The starting design was an antibody Fv directed against a bacterial tellurite resistance protein. Its heavy chain lay mainly along a strand of the target and the loop that followed, while its light chain reached across to a neighboring stretch of loops and short helices. All structures and outcomes described here were computed, so the effects on binding are a model's plausible estimates rather than measurements.

Target sequence: MKSLPPNVAAYKRTDIFTKDTTPKGLLAQHRTLEGVWGKIVVLEGHLTYVIDDNDGETLELSPAQFGVVEPQVIHHVSPQNGVKFYVEFYK

Starting design: VH: EVKLVESEGGLVQPGSSMKFSCTASGFTFSDYLMAWVRQVPGKGLEWVANISLEGTKADYLDSLKSRFIISRDNAKNILYLQMSSLKSEDTATYYCARDNGIDRYEYWGQGTTLTVSS VL: DIVMTQSQKFMSTSVGDRVSVTCKASQNIEYSLAWYQQKPGQSPKALIYSAETRASGVPDRFTGSGSGTDFTLTINNVQSEDLAYFCQQNYNDKATFGGGTKLEIK

Here is the predicted structure of the unmutated complex.
Amino acid sequence: MKSLPPNVAAYKRTDIFTKDTTPKGLLAQHRTLEGVWGKIVVLEGHLTYVIDDNDGETLELSPAQFGVVEPQVIHHVSPQNGVKFYVEFYK
Amino acid sequence: EVKLVESEGGLVQPGSSMKFSCTASGFTFSDYLMAWVRQVPGKGLEWVANISLEGTKADYLDSLKSRFIISRDNAKNILYLQMSSLKSEDTATYYCARDNGIDRYEYWGQGTTLTVSS
Amino acid sequence: DIVMTQSQKFMSTSVGDRVSVTCKASQNIEYSLAWYQQKPGQSPKALIYSAETRASGVPDRFTGSGSGTDFTLTINNVQSEDLAYFCQQNYNDKATFGGGTKLEIK
Repeated sequence: MKSLPPNVAAYKRTDIFTKDTTPKGLLAQHRTLEGVWGKIVVLEGHLTYVIDDNDGETLELSPAQFGVVEPQVIHHVSPQNGVKFYVEFYK
Repeated sequence: EVKLVESEGGLVQPGSSMKFSCTASGFTFSDYLMAWVRQVPGKGLEWVANISLEGTKADYLDSLKSRFIISRDNAKNILYLQMSSLKSEDTATYYCARDNGIDRYEYWGQGTTLTVSS
Repeated sequence: DIVMTQSQKFMSTSVGDRVSVTCKASQNIEYSLAWYQQKPGQSPKALIYSAETRASGVPDRFTGSGSGTDFTLTINNVQSEDLAYFCQQNYNDKATFGGGTKLEIK
């Protein structure tokens, strides 16, 4: 999982999602547009973050560990019971 | 309670300028991408512009970008739309809207009407 | 620009009916589609986002379906206040809207 580049800035942010309110688009394999990075921020609980491209990588996200989405990399999330999280987008 | 309140609209002549403001409350304003959407009589809804969390990046409907400027004041929780060289086709109800970061505007103001008439 | 097409501008219906409103995108937008209701004199109200997820407080008589280019809003038990429905994409951060479908309640 790569780090956010130093020269990108947050330009939009989602609402806070729970397991029951997570949009289907995030649960299915998807990607961001060219040049658009994501930061998955967990406020409470845990979120499984799966990078579906390349060698494949699975990460357990928590308040101590945010996720980074590279532009155009196919990924999805699996929220656990009790999770609260949001996504910030950078370009 | 999330609330978005647009400034009062008006009747202006073609070629005039006008500035709308939208006062936000009930949420952390600087956490959200904000937008202006207009509703043209008989033609429906049209996105006008959006502006990033910190106000440093803006996108516009291509036909409007030479005449319209979106801005925000995060200290005052105000979104702005500066409109210049107004044309009769700019006649519309203008809405302030909060983007949900994915695929919708979940909160809208009540709208403010601009009439551009010769 | 991603063009959103609602081919039916008007639909006649009655209170209690089931109605399907369709929306087509000019390119694949995955699940990045929202549905709005608008009543006369009011601002738009979000009903559905991500093609099929109901917004908070929206009754379950509203259901969304579809992905890619073809999307449907199904309204069960039509009410007398159900008037106009718009689809919207925001796949590319430059939102575009369908032209709307107005229900004429008989």

Numbering runs sequentially along each chain. Antibody residues are marked heavy or light, and all others belong to the target. Heavy L53 was hydrogen-bonded to Y11, backbone to backbone, as was heavy N100 to D15. Salt bridges joined heavy D31 to R13, heavy D59 to K91, heavy R98 to D15, light E52 to K24 and light D93 to K12. Light Y49 rested against P23, and light Y31 against G25.

According to the prediction, the first round's substitutions, heavy D31Q and K57E, made the antibody no better or worse at holding the target. In CDR-H1, the glutamine traded a salt bridge with R13 for a hydrogen bond, while in CDR-H2 the glutamate gave up the lysine's contact with K91. Neither original interaction appeared essential, and the starting sequence remained the working design.

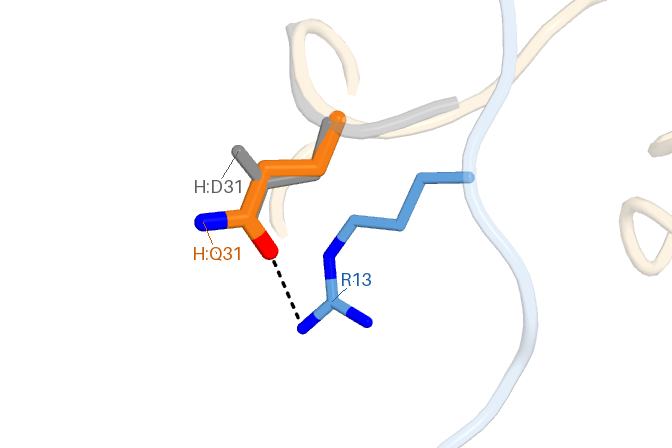
Heavy D31Q beside target R13, with the old side chain in gray, the new one in orange and the target in blue. Only one of the repeated predictions is pictured each time, with dashes for its possible hydrogen bonds; the text counts only contacts that most of the models share.

When heavy D31Q was paired with heavy S52E, the modelled interaction was undermined. The CDR-H2 glutamate kept the serine's contact with Y11 and formed a salt bridge with K91, but heavy D59 lost its own bridge to that lysine, and heavy L33 left Y11. Since D31Q had been tolerated before, suspicion fell on the glutamate, which may have displaced existing interactions.

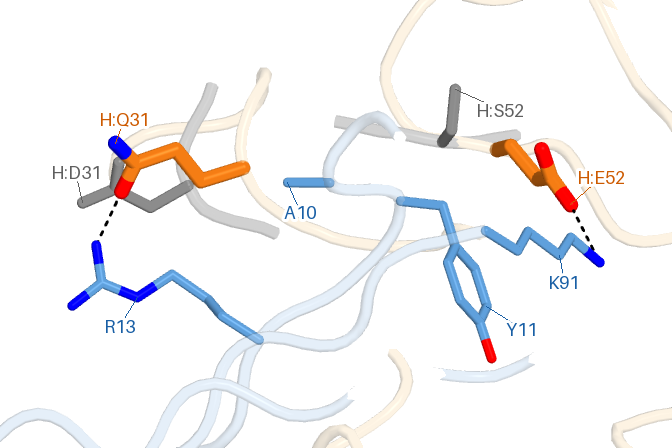
Heavy D31Q and S52E with target A10, Y11, R13 and K91.

For heavy D99W, the call was that predicted binding was sharply down. The CDR-H3 aspartate had only grazed K12, yet with tryptophan the antibody could not be placed reliably on the target. The bulky ring may have disturbed the loop's shape, though no dependable contacts were available to show this.

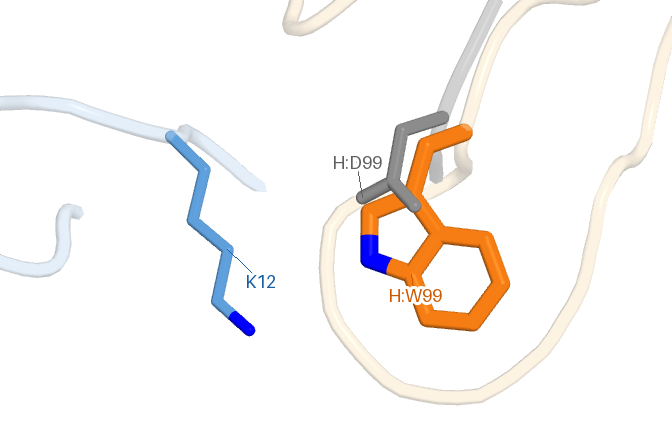
Heavy D99W near target K12.

Heavy S52Y with light D93N left the computed affinity greatly diminished against the working design. The tyrosine lay against Y11 and hydrogen-bonded to K91, but heavy L53 lost its backbone bond to Y11. In CDR-L3, the neutral asparagine surrendered both the salt bridge with K12 and the hydrogen bond to Y11. Either substitution could have loosened the hold on this strand.

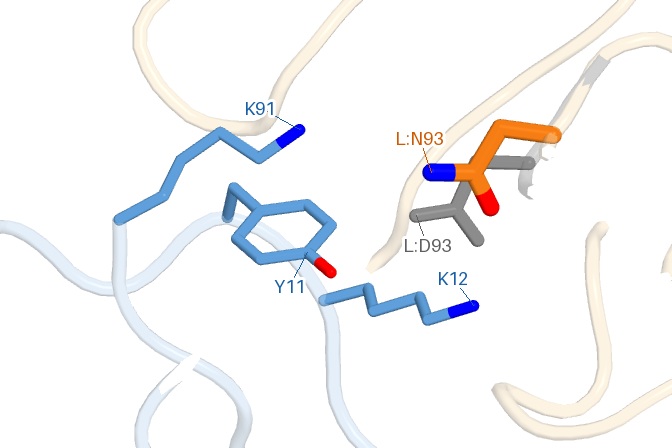
Light D93N with target Y11, K12 and K91.

The expected affinity of the heavy I102E variant came out even with the working design. The isoleucine in CDR-H3 had touched T14, and the glutamate reached F17 and P23 as well. Wider contact may have offset the cost of putting a charge beside nonpolar rings. The substitution was not kept.

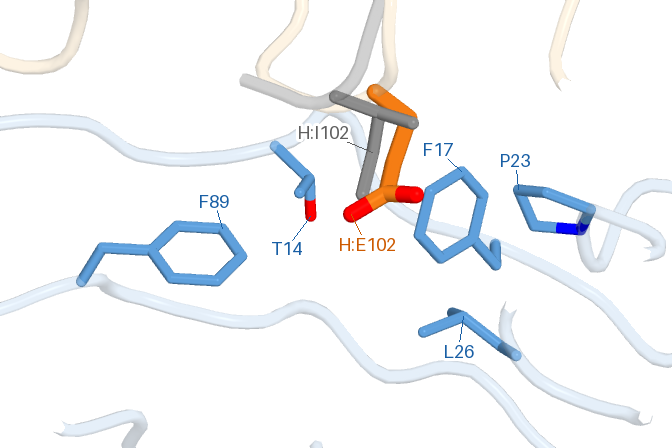
Heavy I102E among target T14, F17, P23, L26 and F89.

Light T53N, according to the prediction, made the antibody better at holding the target. The threonine in CDR-L2 had merely brushed P23 and K24, whereas the asparagine settled against P23 and hydrogen-bonded to the backbone of T22 and K24. Its amide, which reaches farther than a threonine hydroxyl, probably suited the exposed main chain there. Light Y31 also gained contact with A28, and the variant became the working design.

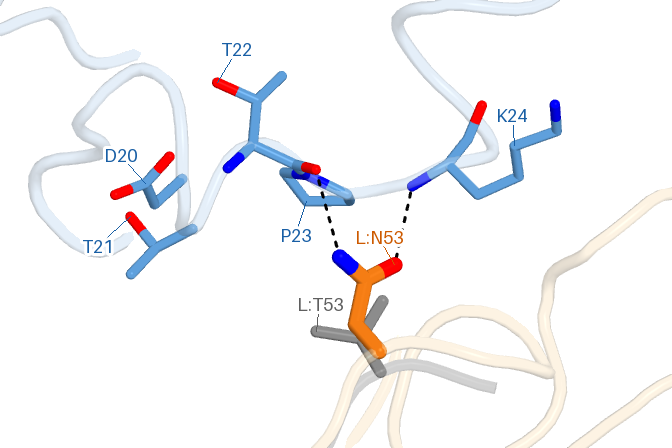
Light T53N beside target residues D20 to K24.

With heavy L53N and light Y49W, the predicted interaction was weakened. The asparagine preserved the backbone bond to Y11 but lost the leucine's contact with K12. At framework position light 49, tryptophan covered F17 and P23 but, lacking the tyrosine hydroxyl, made no bond to the backbone of T21. Heavy N100 also lost its backbone bond to D15. The two substitutions' effects could not be separated.

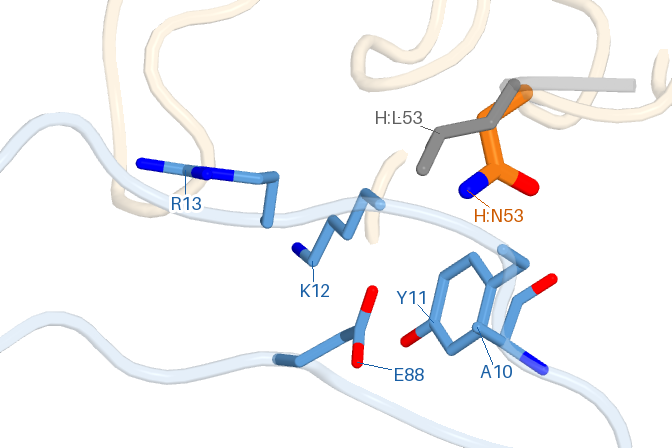
Heavy L53N with target A10, Y11, K12, R13 and E88.

The call for light Y31R with light S50W was a steep fall in predicted binding. The CDR-L1 tyrosine had lain across K24, G25 and A28, while arginine scarcely met G25. The tryptophan in CDR-L2 contacted P23, G25 and L26 but forfeited the serine's hydrogen bonds to the backbone of K24 and G25. Added bulk seemed a poor exchange for a close polar fit.

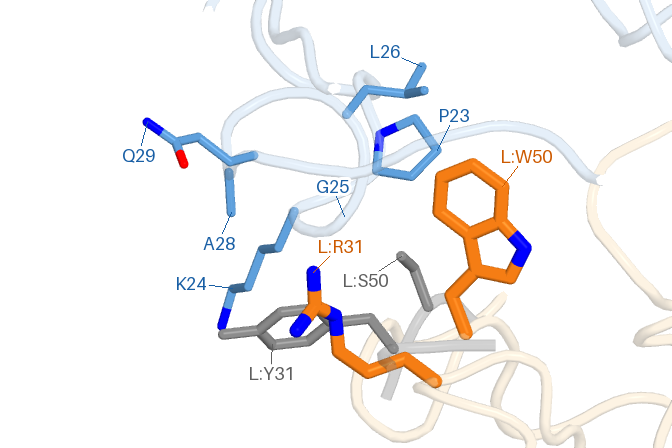
Light S50W and Y31R beside target P23 to L26, A28 and Q29.

Heavy Y32M retained the computed affinity of the working design. Tyrosine and methionine alike made only glancing contact with R13 and D15, so this CDR-H1 position apparently contributed little at that stage. The tyrosine stayed.

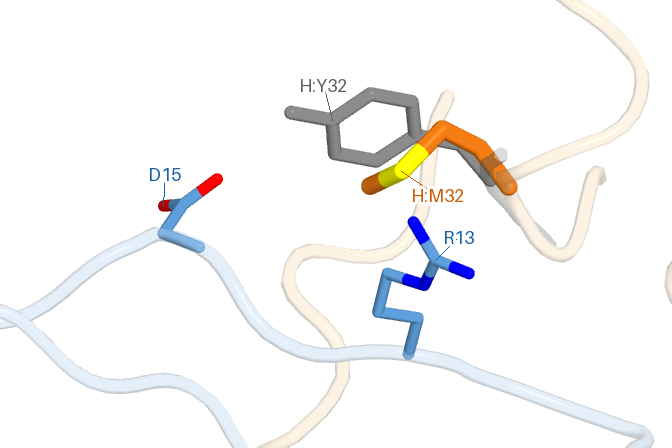
Heavy Y32M near target R13 and D15.

The variant carrying heavy R104Y and E106P came out ahead of the working design in predicted affinity. Both positions lay in CDR-H3, where the arginine had only skirted D15 and the glutamate had held a like charge close to it. The tyrosine made no lasting target contact and the proline hardly any, but heavy Y32 gained a hydrogen bond to D15. Relief of repulsion was a plausible explanation, although neither substitution was tested alone. Both were carried forward.

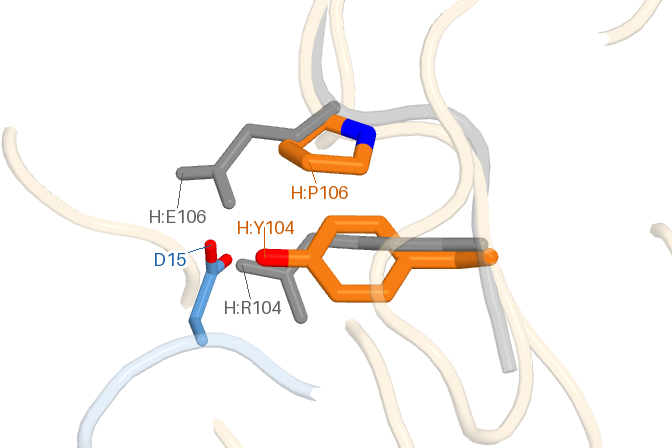
Heavy E106P and R104Y near target D15.

The prediction for heavy I102V with light N53S was an antibody far worse at holding the target. The isoleucine by then contacted T14, F17, P23 and F89, and the smaller valine kept only F17 and P23. Serine lost the asparagine's bonds to the T22 and K24 backbone. Both side chains were probably too short to span their former contacts.

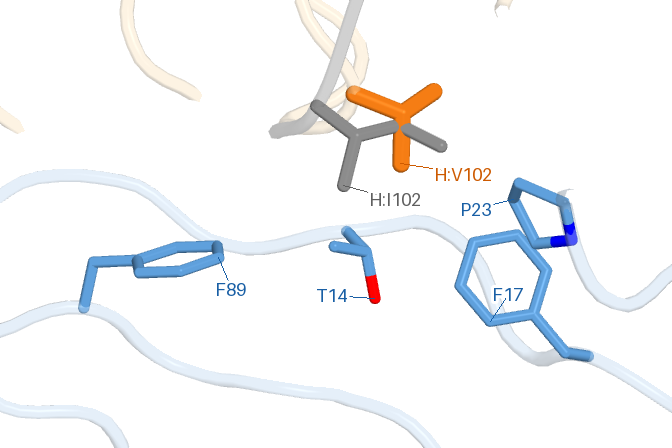
Heavy I102V among target T14, F17, P23 and F89.

Due to heavy G101E, the modelled interaction was undermined. The CDR-H3 glycine had lightly touched K12, R13, T14 and F89, and the glutamate only skimmed K12 and T14, forming no salt bridge. These faint contacts explained little, though the loop may have needed glycine's small size or flexibility.

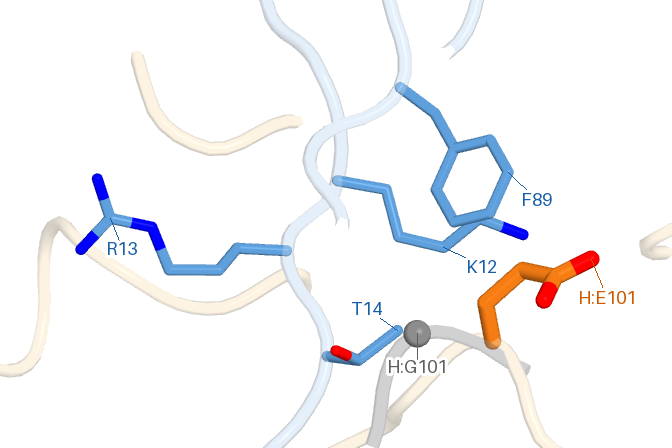
Heavy G101E with target K12, R13, T14 and F89.

For light Y49G, predicted binding was down. Removing the side chain abolished the hydrogen bond to T21 and the contact with P23. Light S50 also lost its bond to K24, and heavy I102 left P23, suggesting that the tyrosine supported its neighbors as well.

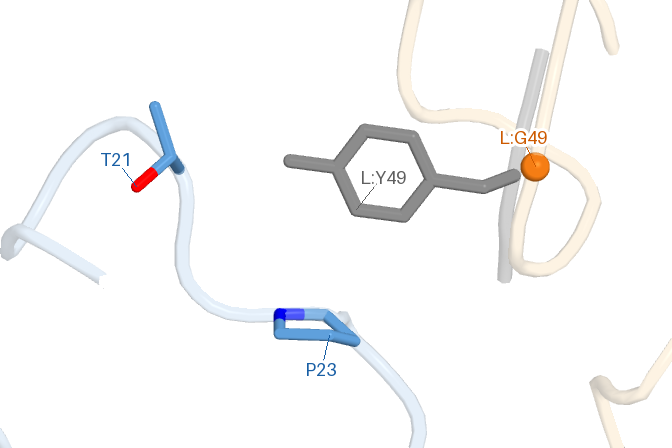
Light Y49G beside target T21 and P23.

Light E52R with light Y91H preserved the expected affinity. The arginine turned a salt bridge with K24 into a meeting of like charges, while in CDR-L3 histidine stayed as marginal to target L33 as tyrosine had been. The contacts did not explain this tolerance, though a bridge exposed to water can be worth little. Neither substitution was kept.

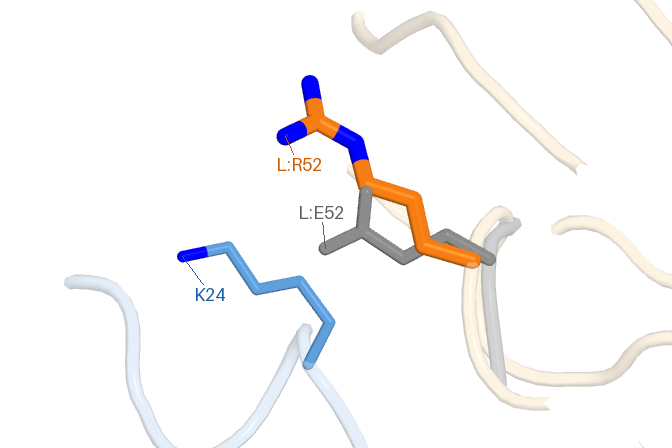
Light E52R beside target K24.

Set against the working design, the variant with heavy N100Q and light S50I came out far behind in computed affinity. The glutamine still hydrogen-bonded to D15, but the link between the two backbones was gone. Isoleucine touched P23 without reproducing the serine's hydrogen bonds, and light Y31 lost K24 and G25. A new salt bridge from heavy D103 to K12 evidently did not compensate.

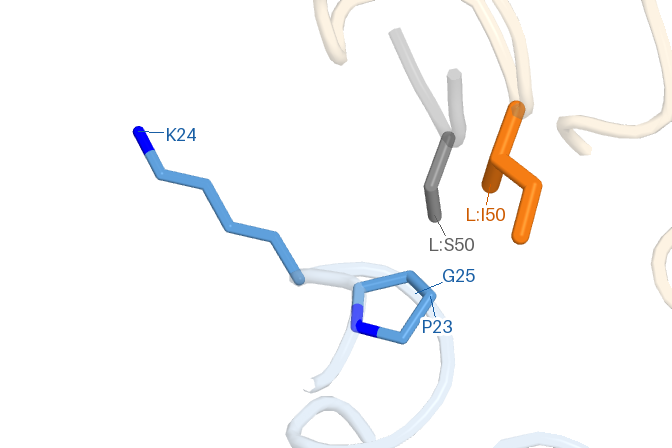
Light S50I with target P23, K24 and G25.

According to the prediction, heavy S52T with light Y31R made the antibody much worse at holding the target. Threonine still met Y11, but the arginine held none of the tyrosine's contacts. The backbone bonds from heavy L53 to Y11 and heavy N100 to D15 also disappeared, suggesting that the whole antibody had shifted.

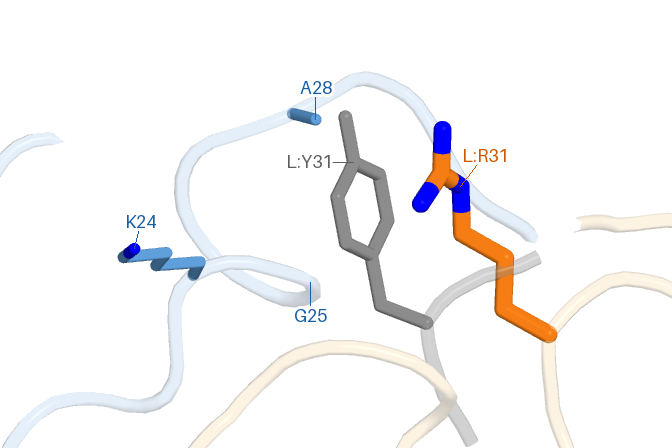
Light Y31R near target K24, G25 and A28.

Light Y49L together with light Y91F weakened the predicted interaction, and the working design stood. Leucine kept contact with P23 but could not bond to T21, while phenylalanine remained peripheral to target L33. Light N53 lost its bond to T22, and heavy N100 its backbone bond to D15. As with tryptophan and glycine at light 49, the missing hydroxyl was a likely contributor.

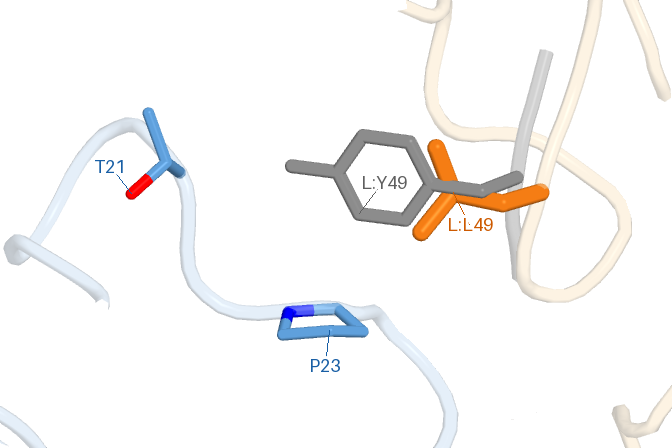
Light Y49L beside target T21 and P23.

The best design overall carried light T53N, heavy R104Y and heavy E106P. Its interface was modelled with confidence, and it was predicted to bind far better than the starting design.

Final design: VH: EVKLVESEGGLVQPGSSMKFSCTASGFTFSDYLMAWVRQVPGKGLEWVANISLEGTKADYLDSLKSRFIISRDNAKNILYLQMSSLKSEDTATYYCARDNGIDYYPYWGQGTTLTVSS VL: DIVMTQSQKFMSTSVGDRVSVTCKASQNIEYSLAWYQQKPGQSPKALIYSAENRASGVPDRFTGSGSGTDFTLTINNVQSEDLAYFCQQNYNDKATFGGGTKLEIK

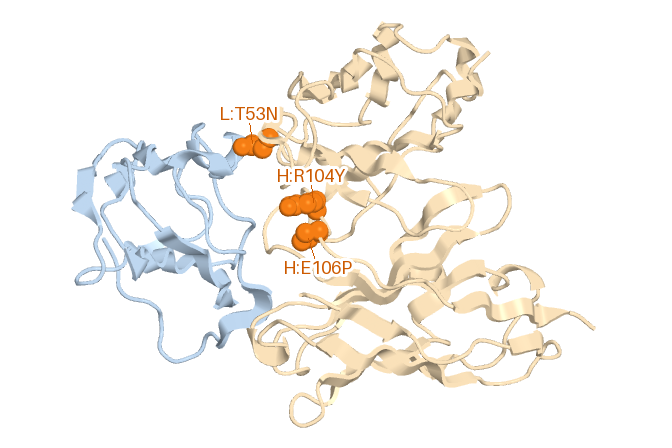
The whole final complex, with the target in pale blue, the antibody in pale orange and the side chains that differ from the start as orange spheres.

Taken together, the predictions favored a binder that met the target's main chain. Along T21 to G25, this meant polar side chains of the right reach: tyrosine at light 49, serine at light 50 and asparagine at light 53, with the ring of light Y31 lying alongside. From Y11 to D15, they favored preserving the backbone bonds of heavy L53 and N100, a small serine at heavy 52 and an acid at light 93 facing K12. Heavy 102 appeared to need enough length to reach both T14 and F17, whether as isoleucine or glutamate. Several of these preferences rested on paired substitutions and were correspondingly less certain.

The salt bridges to R13 and K24 seemed dispensable. What the predictions counselled against was bulk at heavy 99, replacing the glycine at heavy 101 with glutamate, probably an acid at heavy 106 beside D15, and trading hydrogen bonds to the target's backbone for nonpolar contact alone.